Researcher: The target is a DNA-binding helix-turn-helix protein from Capnocytophaga: MKKYTNLEEATEKVDSVLTKIRKLRLAQQLSCEQMGDILGVDTTTYRRIENGQHRLRVETLITIAKALGTTIYSLLEEPNISHTLAEG

The starting nanobody, with both chains numbered sequentially, is: QVQLQESGGGLVQAGGSLRLSCAASGSVNGITAMDWDRQAPGKQRELVATIVSESNIDYADSVKGRFTISRDNAKNTVYLQMNSLKPEDTAVYYCNALVWIGPGRYKDYWGQGTQVTVSS

Predicted structure:
Amino acid sequence: MKKYTNLEEATEKVDSVLTKIRKLRLAQQLSCEQMGDILGVDTTTYRRIENGQHRLRVETLITIAKALGTTIYSLLEEPNISHTLAEG
Amino acid sequence: QVQLQESGGGLVQAGGSLRLSCAASGSVNGITAMDWDRQAPGKQRELVATIVSESNIDYADSVKGRFTISRDNAKNTVYLQMNSLKPEDTAVYYCNALVWIGPGRYKDYWGQGTQVTVSS
Repeated sequence: MKKYTNLEEATEKVDSVLTKIRKLRLAQQLSCEQMGDILGVDTTTYRRIENGQHRLRVETLITIAKALGTTIYSLLEEPNISHTLAEG
Repeated sequence: QVQLQESGGGLVQAGGSLRLSCAASGSVNGITAMDWDRQAPGKQRELVATIVSESNIDYADSVKGRFTISRDNAKNTVYLQMNSLKPEDTAVYYCNALVWIGPGRYKDYWGQGTQVTVSS
């Protein structure tokens, strides 16, 4: 049975969160190595998490948010749109 | 509140060039990073390029060496120079600004998008 609708929505949401994490990391001039040190994982593992190639546990998300000086609420917040975006 | 206005999209032949602009207005003091994303029909949105400062820029692998992001701080405008365009670059291109709005609080703002079509 191919019931991927809820999983696809969650995956897209996670991808959006990971993109925001990457932007914040770059803005704070933090390397993947530094993020890995904070999380207690190696650089490769952090890079896989940020790229969506490793599962993102809630505990990990909370730790990333704290490391970046933000909150999970801010990371999950829907973006403001000046105009309606075309459905992709 | 931040408003983003994209411009510069259009039709171009493969191998050609386009320059996109994204002008930010409103409460622009908190802008932390700006980027270009794109979304092709039937595909997920893809981060194309991010600029935090002239020395802090990141590109997607698919566009490295062909696209250049830059910023004019006086105009609060970000540009995307797209060279050596391929049909695969056909997409709606969106500007995004990540804005600091208080301690621990960031909000992103999107423009309306501009269509880029690369004919073979």

Modeller: All structures and effects of sequence changes here come from prediction, not measurement.

Researcher: Suppose the binder has valine in place of Asp35, lysine in place of Asn56 and phenylalanine in place of Arg105. Does it bind more poorly?

Modeller: No, it is predicted to bind about as well. In the parent sequence, Asp35 forms a salt bridge with target Lys23, Asn56 hydrogen-bonds to the backbone of target Leu26, and Arg105 grazes target Ser74. The variant has no reliable placement, so contacts cannot explain the tie. The parent sequence stays.

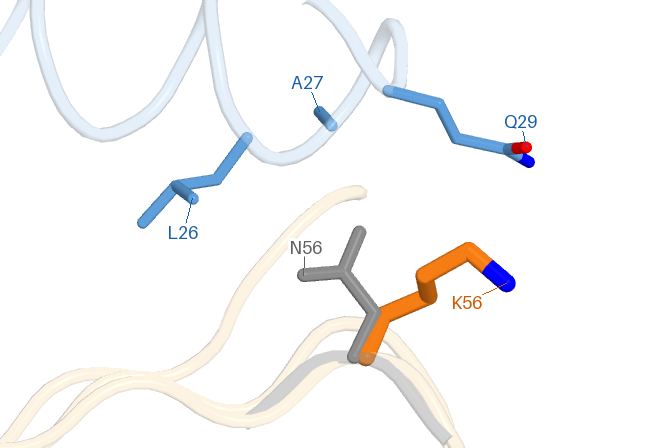
Lysine in place of Asn56 near target Leu26, Ala27 and Gln29, with the old side chain gray, the new orange and the target's residues blue. Only one of the repeated predictions is pictured each time, with dashes for its possible hydrogen bonds; only those that persist from model to model count as bonds in the text.

Researcher: Rate serine in place of Thr50, serine in place of Asn56 and histidine in place of Asp108 as positive, negative or null for affinity.

Modeller: Negative, the prediction suggests. Thr50 only brushes target Lys23, while Asp108 lies against target Pro79 and pairs backbones with target Asn80. The variant's position is uncertain, and no single edit can be blamed.

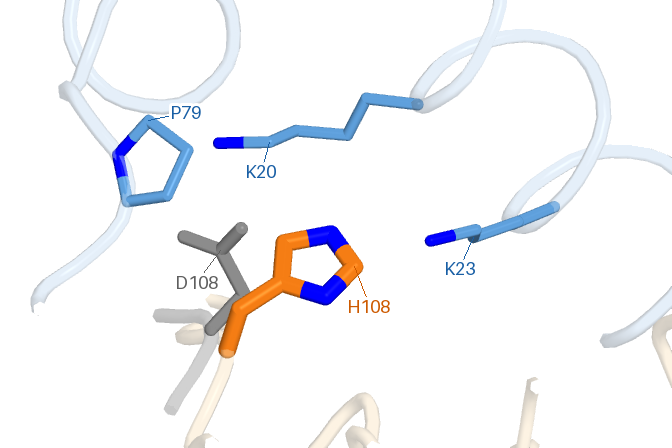
Histidine in place of Asp108, with target Lys20, Lys23 and Pro79.

Researcher: True or false: serine in place of Tyr106 weakens binding.

Modeller: True, it is predicted to be weaker. This CDR3 tyrosine rests against target Leu24 and Thr70, and its backbone hydrogen-bonds to target Ser74. No dependable pose emerges with serine, which is probably too small to cover that surface.

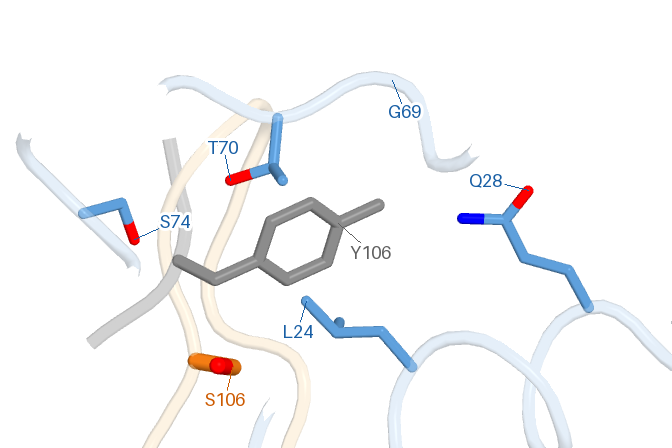
Serine in place of Tyr106, with target Leu24, Gln28, Gly69, Thr70 and Ser74.

Researcher: Up, down or flat: how does asparagine in place of Gly104 affect binding?

Modeller: Flat, as modelled. The backbone hydrogen bond to target Thr70 survives, and asparagine adds contact with target Gly69. There seems to be room for this side chain but little reward, so glycine stays.

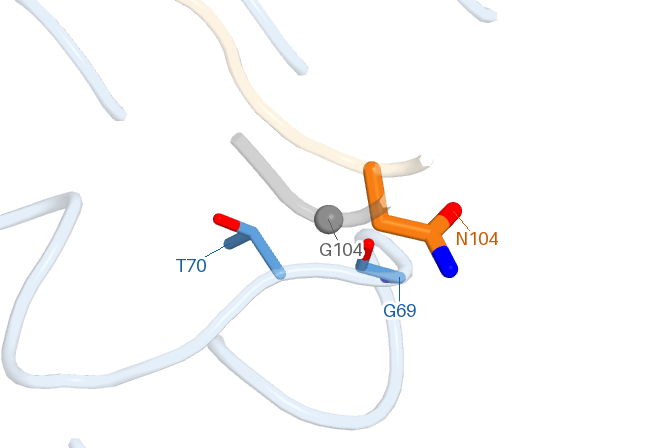
Asparagine in place of Gly104, with target Gly69 and Thr70.

Researcher: Does arginine in place of Tyr109 hurt or help?

Modeller: It is expected to hurt. Tyr109 leans on target Asn80, and the arginine variant cannot be placed with confidence. A long, charged side chain may suit that spot poorly.

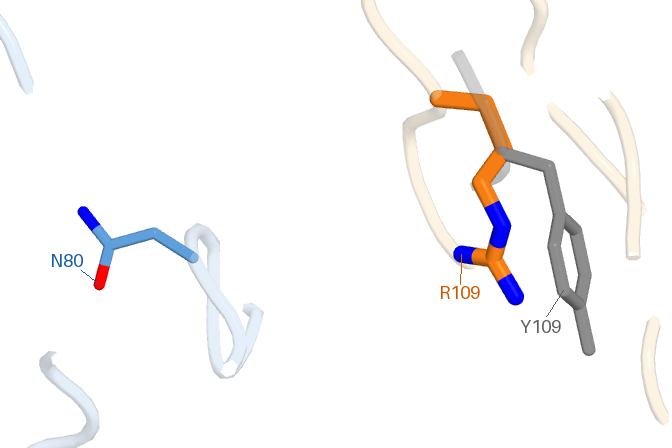
Arginine in place of Tyr109, with target Asn80.

Researcher: Suppose phenylalanine is in place of Asp35. Is the binder poorer?

Modeller: No, it is predicted to be better, and this becomes the parent sequence. The salt bridge to Lys23 on the target's helix disappears, but the ring lies against that same lysine. Lysine has a long hydrocarbon stem, and covering it may be worth more here than pairing with its charge.

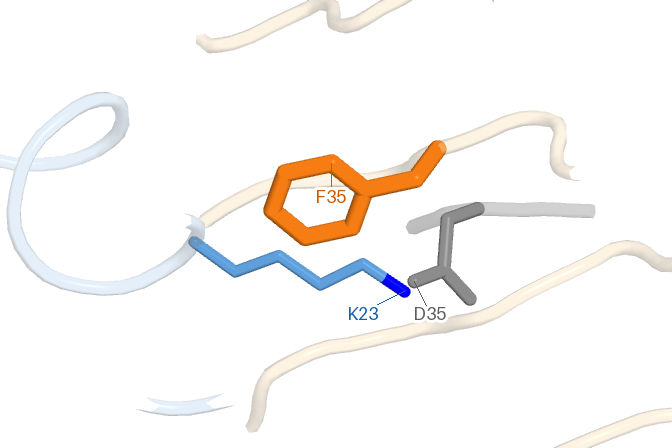
Phenylalanine in place of Asp35, with target Lys23.

Researcher: How would you rate leucine in place of Tyr109?

Modeller: Most likely null for predicted affinity, so it is not kept. Leucine makes no lasting target contact, and binder Tyr106 loses its contacts with target Thr70 and Ser74. These losses leave the tie unexplained, though the ring at 109 appears dispensable.

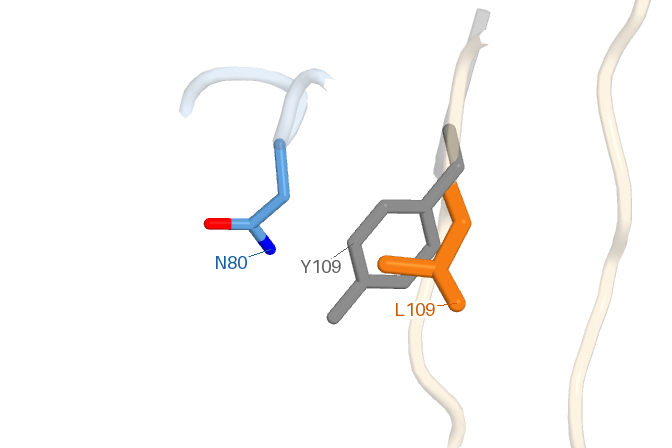
Leucine in place of Tyr109, with target Asn80.

Researcher: True or false: asparagine in place of Tyr109 makes a weaker binder.

Modeller: False, the computed binding is stronger, and the edit joins Phe35 in the parent sequence. Asparagine still touches target Asn80 and now hydrogen-bonds to it. Binder Gln1 also bonds to that residue, and binder Lys107 to the backbone of target Glu78. A short, neutral amide seems to match this polar loop better than the other side chains tried.

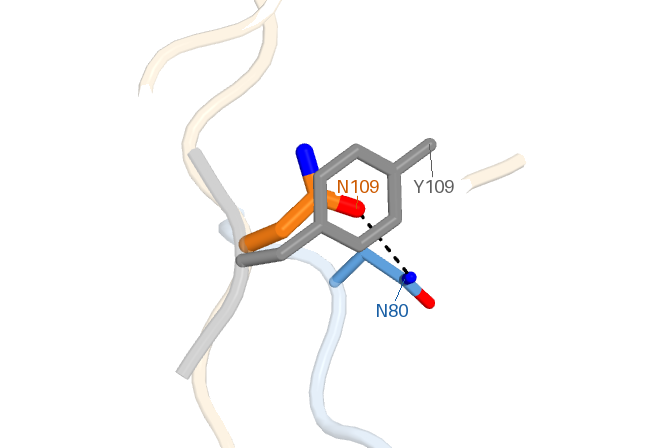
Asparagine in place of Tyr109, with target Asn80.

Researcher: Up, down or flat for methionine in place of Ala33, asparagine in place of Gly104 and threonine in place of Tyr106?

Modeller: Far down in the prediction, with no trustworthy pose. Ala33 sits against target Ala27, and Tyr106 covers target Leu24 and Thr70. Asn104 was tolerated alone in an earlier parent sequence, so suspicion falls on crowding at 33 or the lost ring at 106, without separating them.

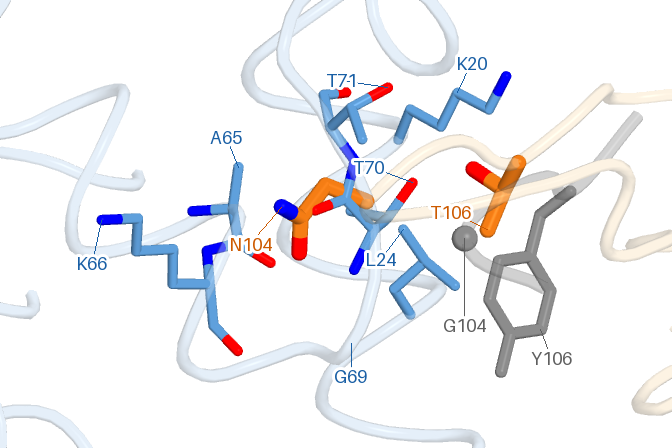
Threonine in place of Tyr106 and asparagine in place of Gly104, laid onto the parent sequence's pose near target Lys20, Leu24, Gly69 and Thr70.

Researcher: Do tyrosine in place of Phe35, asparagine in place of Leu98 and serine in place of Gly104 hurt or help?

Modeller: They hurt predicted binding badly, and the pose is unresolved. In the parent sequence, Phe35 meets target Lys23, Leu98 meets target Leu24, and Gly104 bonds to target Thr70. Adding polar groups at the hydrophobic contacts could be costly, but the edits' shares are unknown.

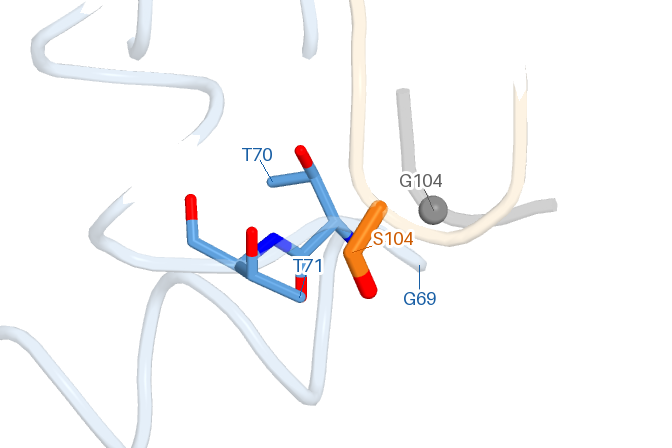
Serine in place of Gly104, laid onto the parent sequence's pose near target Gly69, Thr70 and Thr71.

Researcher: Suppose leucine is in place of Phe35. Does binding suffer?

Modeller: Yes, it is predicted to be poorer. The binder adopts a different pose, where leucine only skims target Lys23 and Leu26. Hydrophobicity alone seems insufficient, and phenylalanine's broad face may be what fits the lysine.

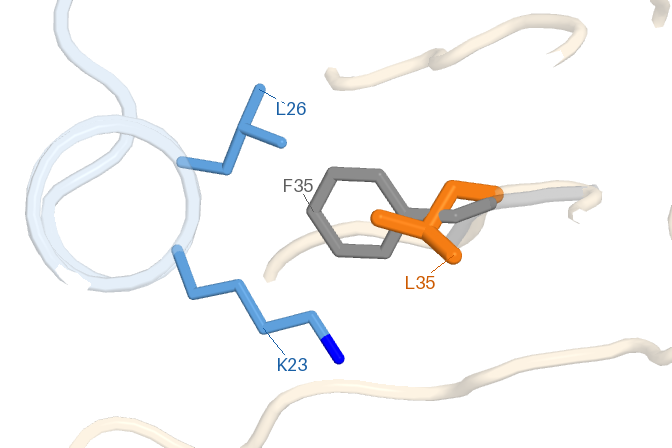
Leucine in place of Phe35, with the old binder laid onto the new pose near target Lys23 and Leu26.

Researcher: Rate histidine in place of Asp108 on its own.

Modeller: Strongly negative for predicted affinity. Aspartate contacts target Pro79 and pairs backbones with target Asn80, whereas the histidine variant finds no convincing pose. Histidine could make the same backbone bonds, so its rigid ring may be the difficulty.

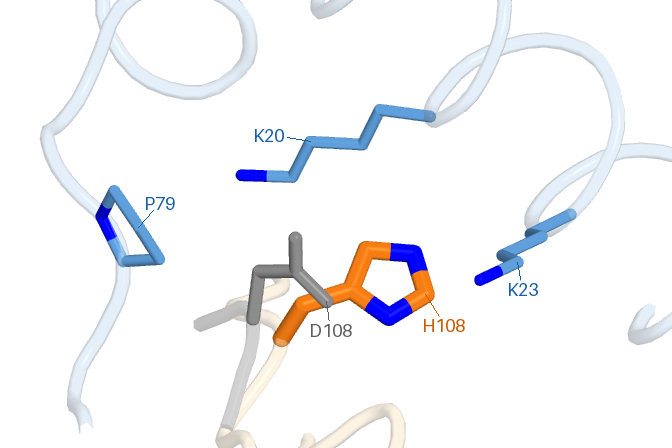
Histidine in place of Asp108, laid onto the parent sequence's pose near target Lys20, Lys23 and Pro79.

Researcher: True or false: tyrosine in place of Leu98, alanine in place of Gly104 and glutamine in place of Tyr106 weaken binding.

Modeller: True, it is modelled as much weaker. Tyr98 reaches target Lys23 as well as Leu24, but Ala104 loses the bond to target Thr70. Gln106 merely grazes target Ser74, giving up the tyrosine's packing and its backbone bonds to target Lys20 and Ser74. Loosening this stretch of CDR3 plausibly outweighs the gains, though no edit is isolated.

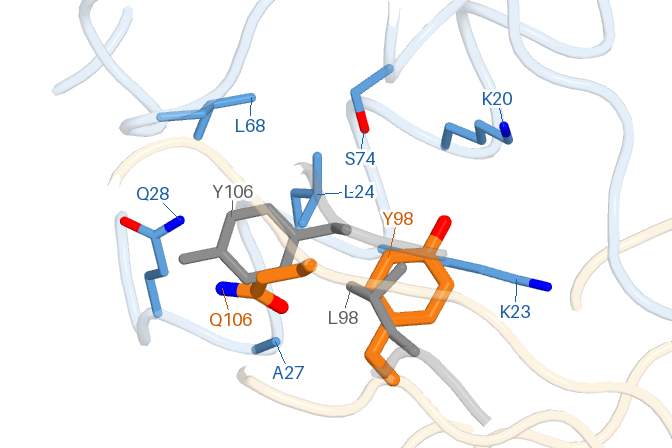
Glutamine in place of Tyr106 and tyrosine in place of Leu98, with target Lys20, Lys23, Leu24 and Ser74.

Researcher: Up, down or flat for threonine in place of Ala33?

Modeller: Sharply down, by prediction. Both residues touch target Ala27. Elsewhere, binder Asn56 gains a bond to target Gln29 and binder Gln112 leaves target Thr84. That hardly explains so large a drop, though a branched side chain may be too bulky at this CDR1 position.

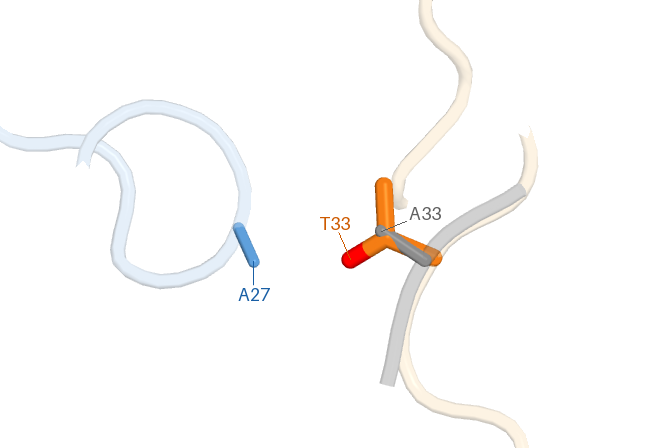
Threonine in place of Ala33, with target Ala27.

Researcher: Does phenylalanine in place of Leu98 hurt or help?

Modeller: It is computed to hurt. The ring touches target Lys23 in addition to Leu24, but the pose shifts. Binder Gln1 and Leu4 lose hydrogen bonds to target Asn80 and Ser82, and binder Val52 leaves target Ala27. New contacts form too, but a stiff ring may push the binder out of its better position.

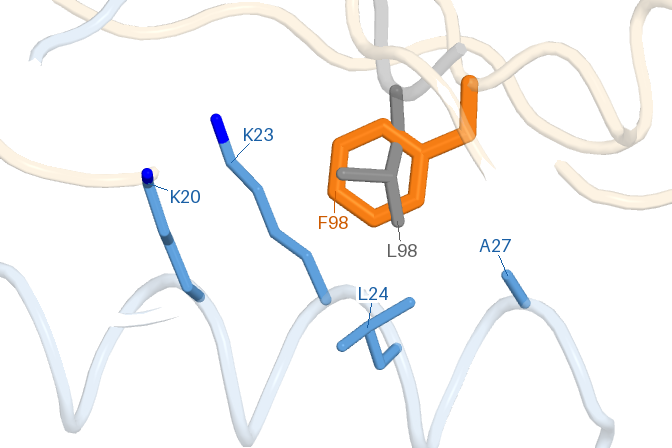
Phenylalanine in place of Leu98, with target Lys20, Lys23, Leu24 and Ala27.

Researcher: Suppose tyrosine is in place of Arg105. Is the binder poorer?

Modeller: Yes, far poorer in the prediction. In the current parent sequence, Arg105 forms a salt bridge with target Glu77, while tyrosine only brushes target Thr71 and Ser74. Binder Lys107 also lets go of target Glu78 and Asn80. The charge pair probably helps hold CDR3 against this loop, although an earlier combination lacking the arginine was neutral when it had no such bridge to lose.

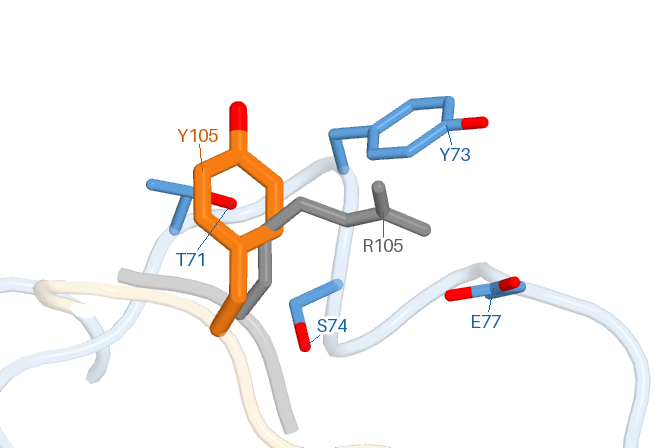
Tyrosine in place of Arg105, with target Thr71, Tyr73, Ser74 and Glu77.

Researcher: Rate isoleucine in place of Thr32, methionine in place of Leu98 and leucine in place of Asp108.

Modeller: Positive for predicted affinity, and all are kept. Ile32 settles against target Ala27, which threonine scarcely reached. Met98 extends from target Leu24 to Lys23 and Ala27, perhaps bending where a ring cannot. Leu108 trades target Pro79 for Lys23 while preserving the backbone pairing with Asn80. Together they appear to cover the helix more fully, but none can take the credit alone.

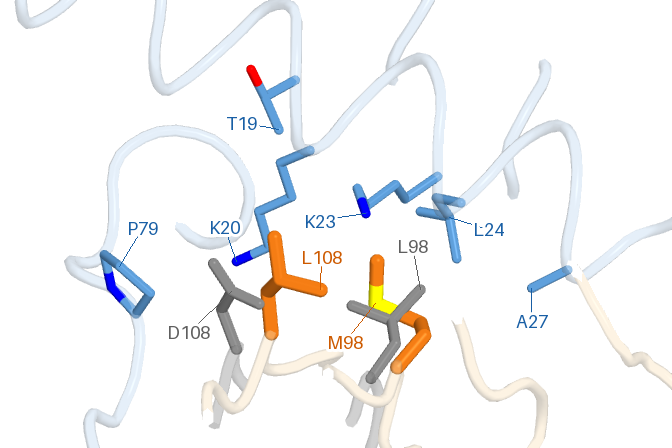
Methionine in place of Leu98 and leucine in place of Asp108, with target Lys23, Leu24, Ala27 and Pro79.

Researcher: Which design is best overall?

Modeller: That variant, carrying Ile32, Phe35, Met98, Leu108 and Asn109. It has a confidently modelled interface and is predicted to bind far better than the start: QVQLQESGGGLVQAGGSLRLSCAASGSVNGIIAMFWDRQAPGKQRELVATIVSESNIDYADSVKGRFTISRDNAKNTVYLQMNSLKPEDTAVYYCNAMVWIGPGRYKLNWGQGTQVTVSS

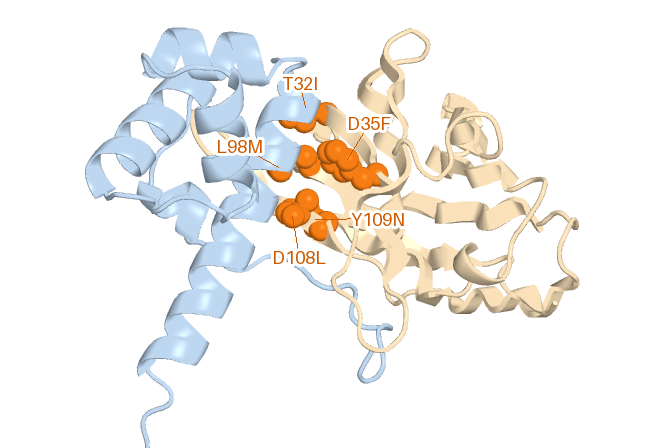
The final complex, with the target pale blue, the binder pale orange and side chains that differ from the start as orange spheres.

Researcher: What does this target want from a binder?

Modeller: The predictions favor hydrophobic cover over the target's helix at Lys23, Leu24, Leu26 and Ala27. On the binder, that means phenylalanine at 35, tyrosine at 106, a small alanine at 33 and, as a group, Ile32, Met98 and Leu108. Target Lys23 still has polar partners in binder Asp37 and Asn96.

Along the target's loops, they favor hydrogen bonds and charge pairing. Binder Arg105 meets target Glu77, binder Asn109 bonds to target Asn80, and the backbones of binder 104, 108 and 110 hold target Thr70, Asn80 and Ser82.

They disfavor threonine at binder position 33, leucine at 35, aromatic rings at 98, tyrosine at 105, serine at 106, histidine at 108 and arginine at 109. An added contact seems to offer little when it disturbs the backbone bonds already holding the binder in place.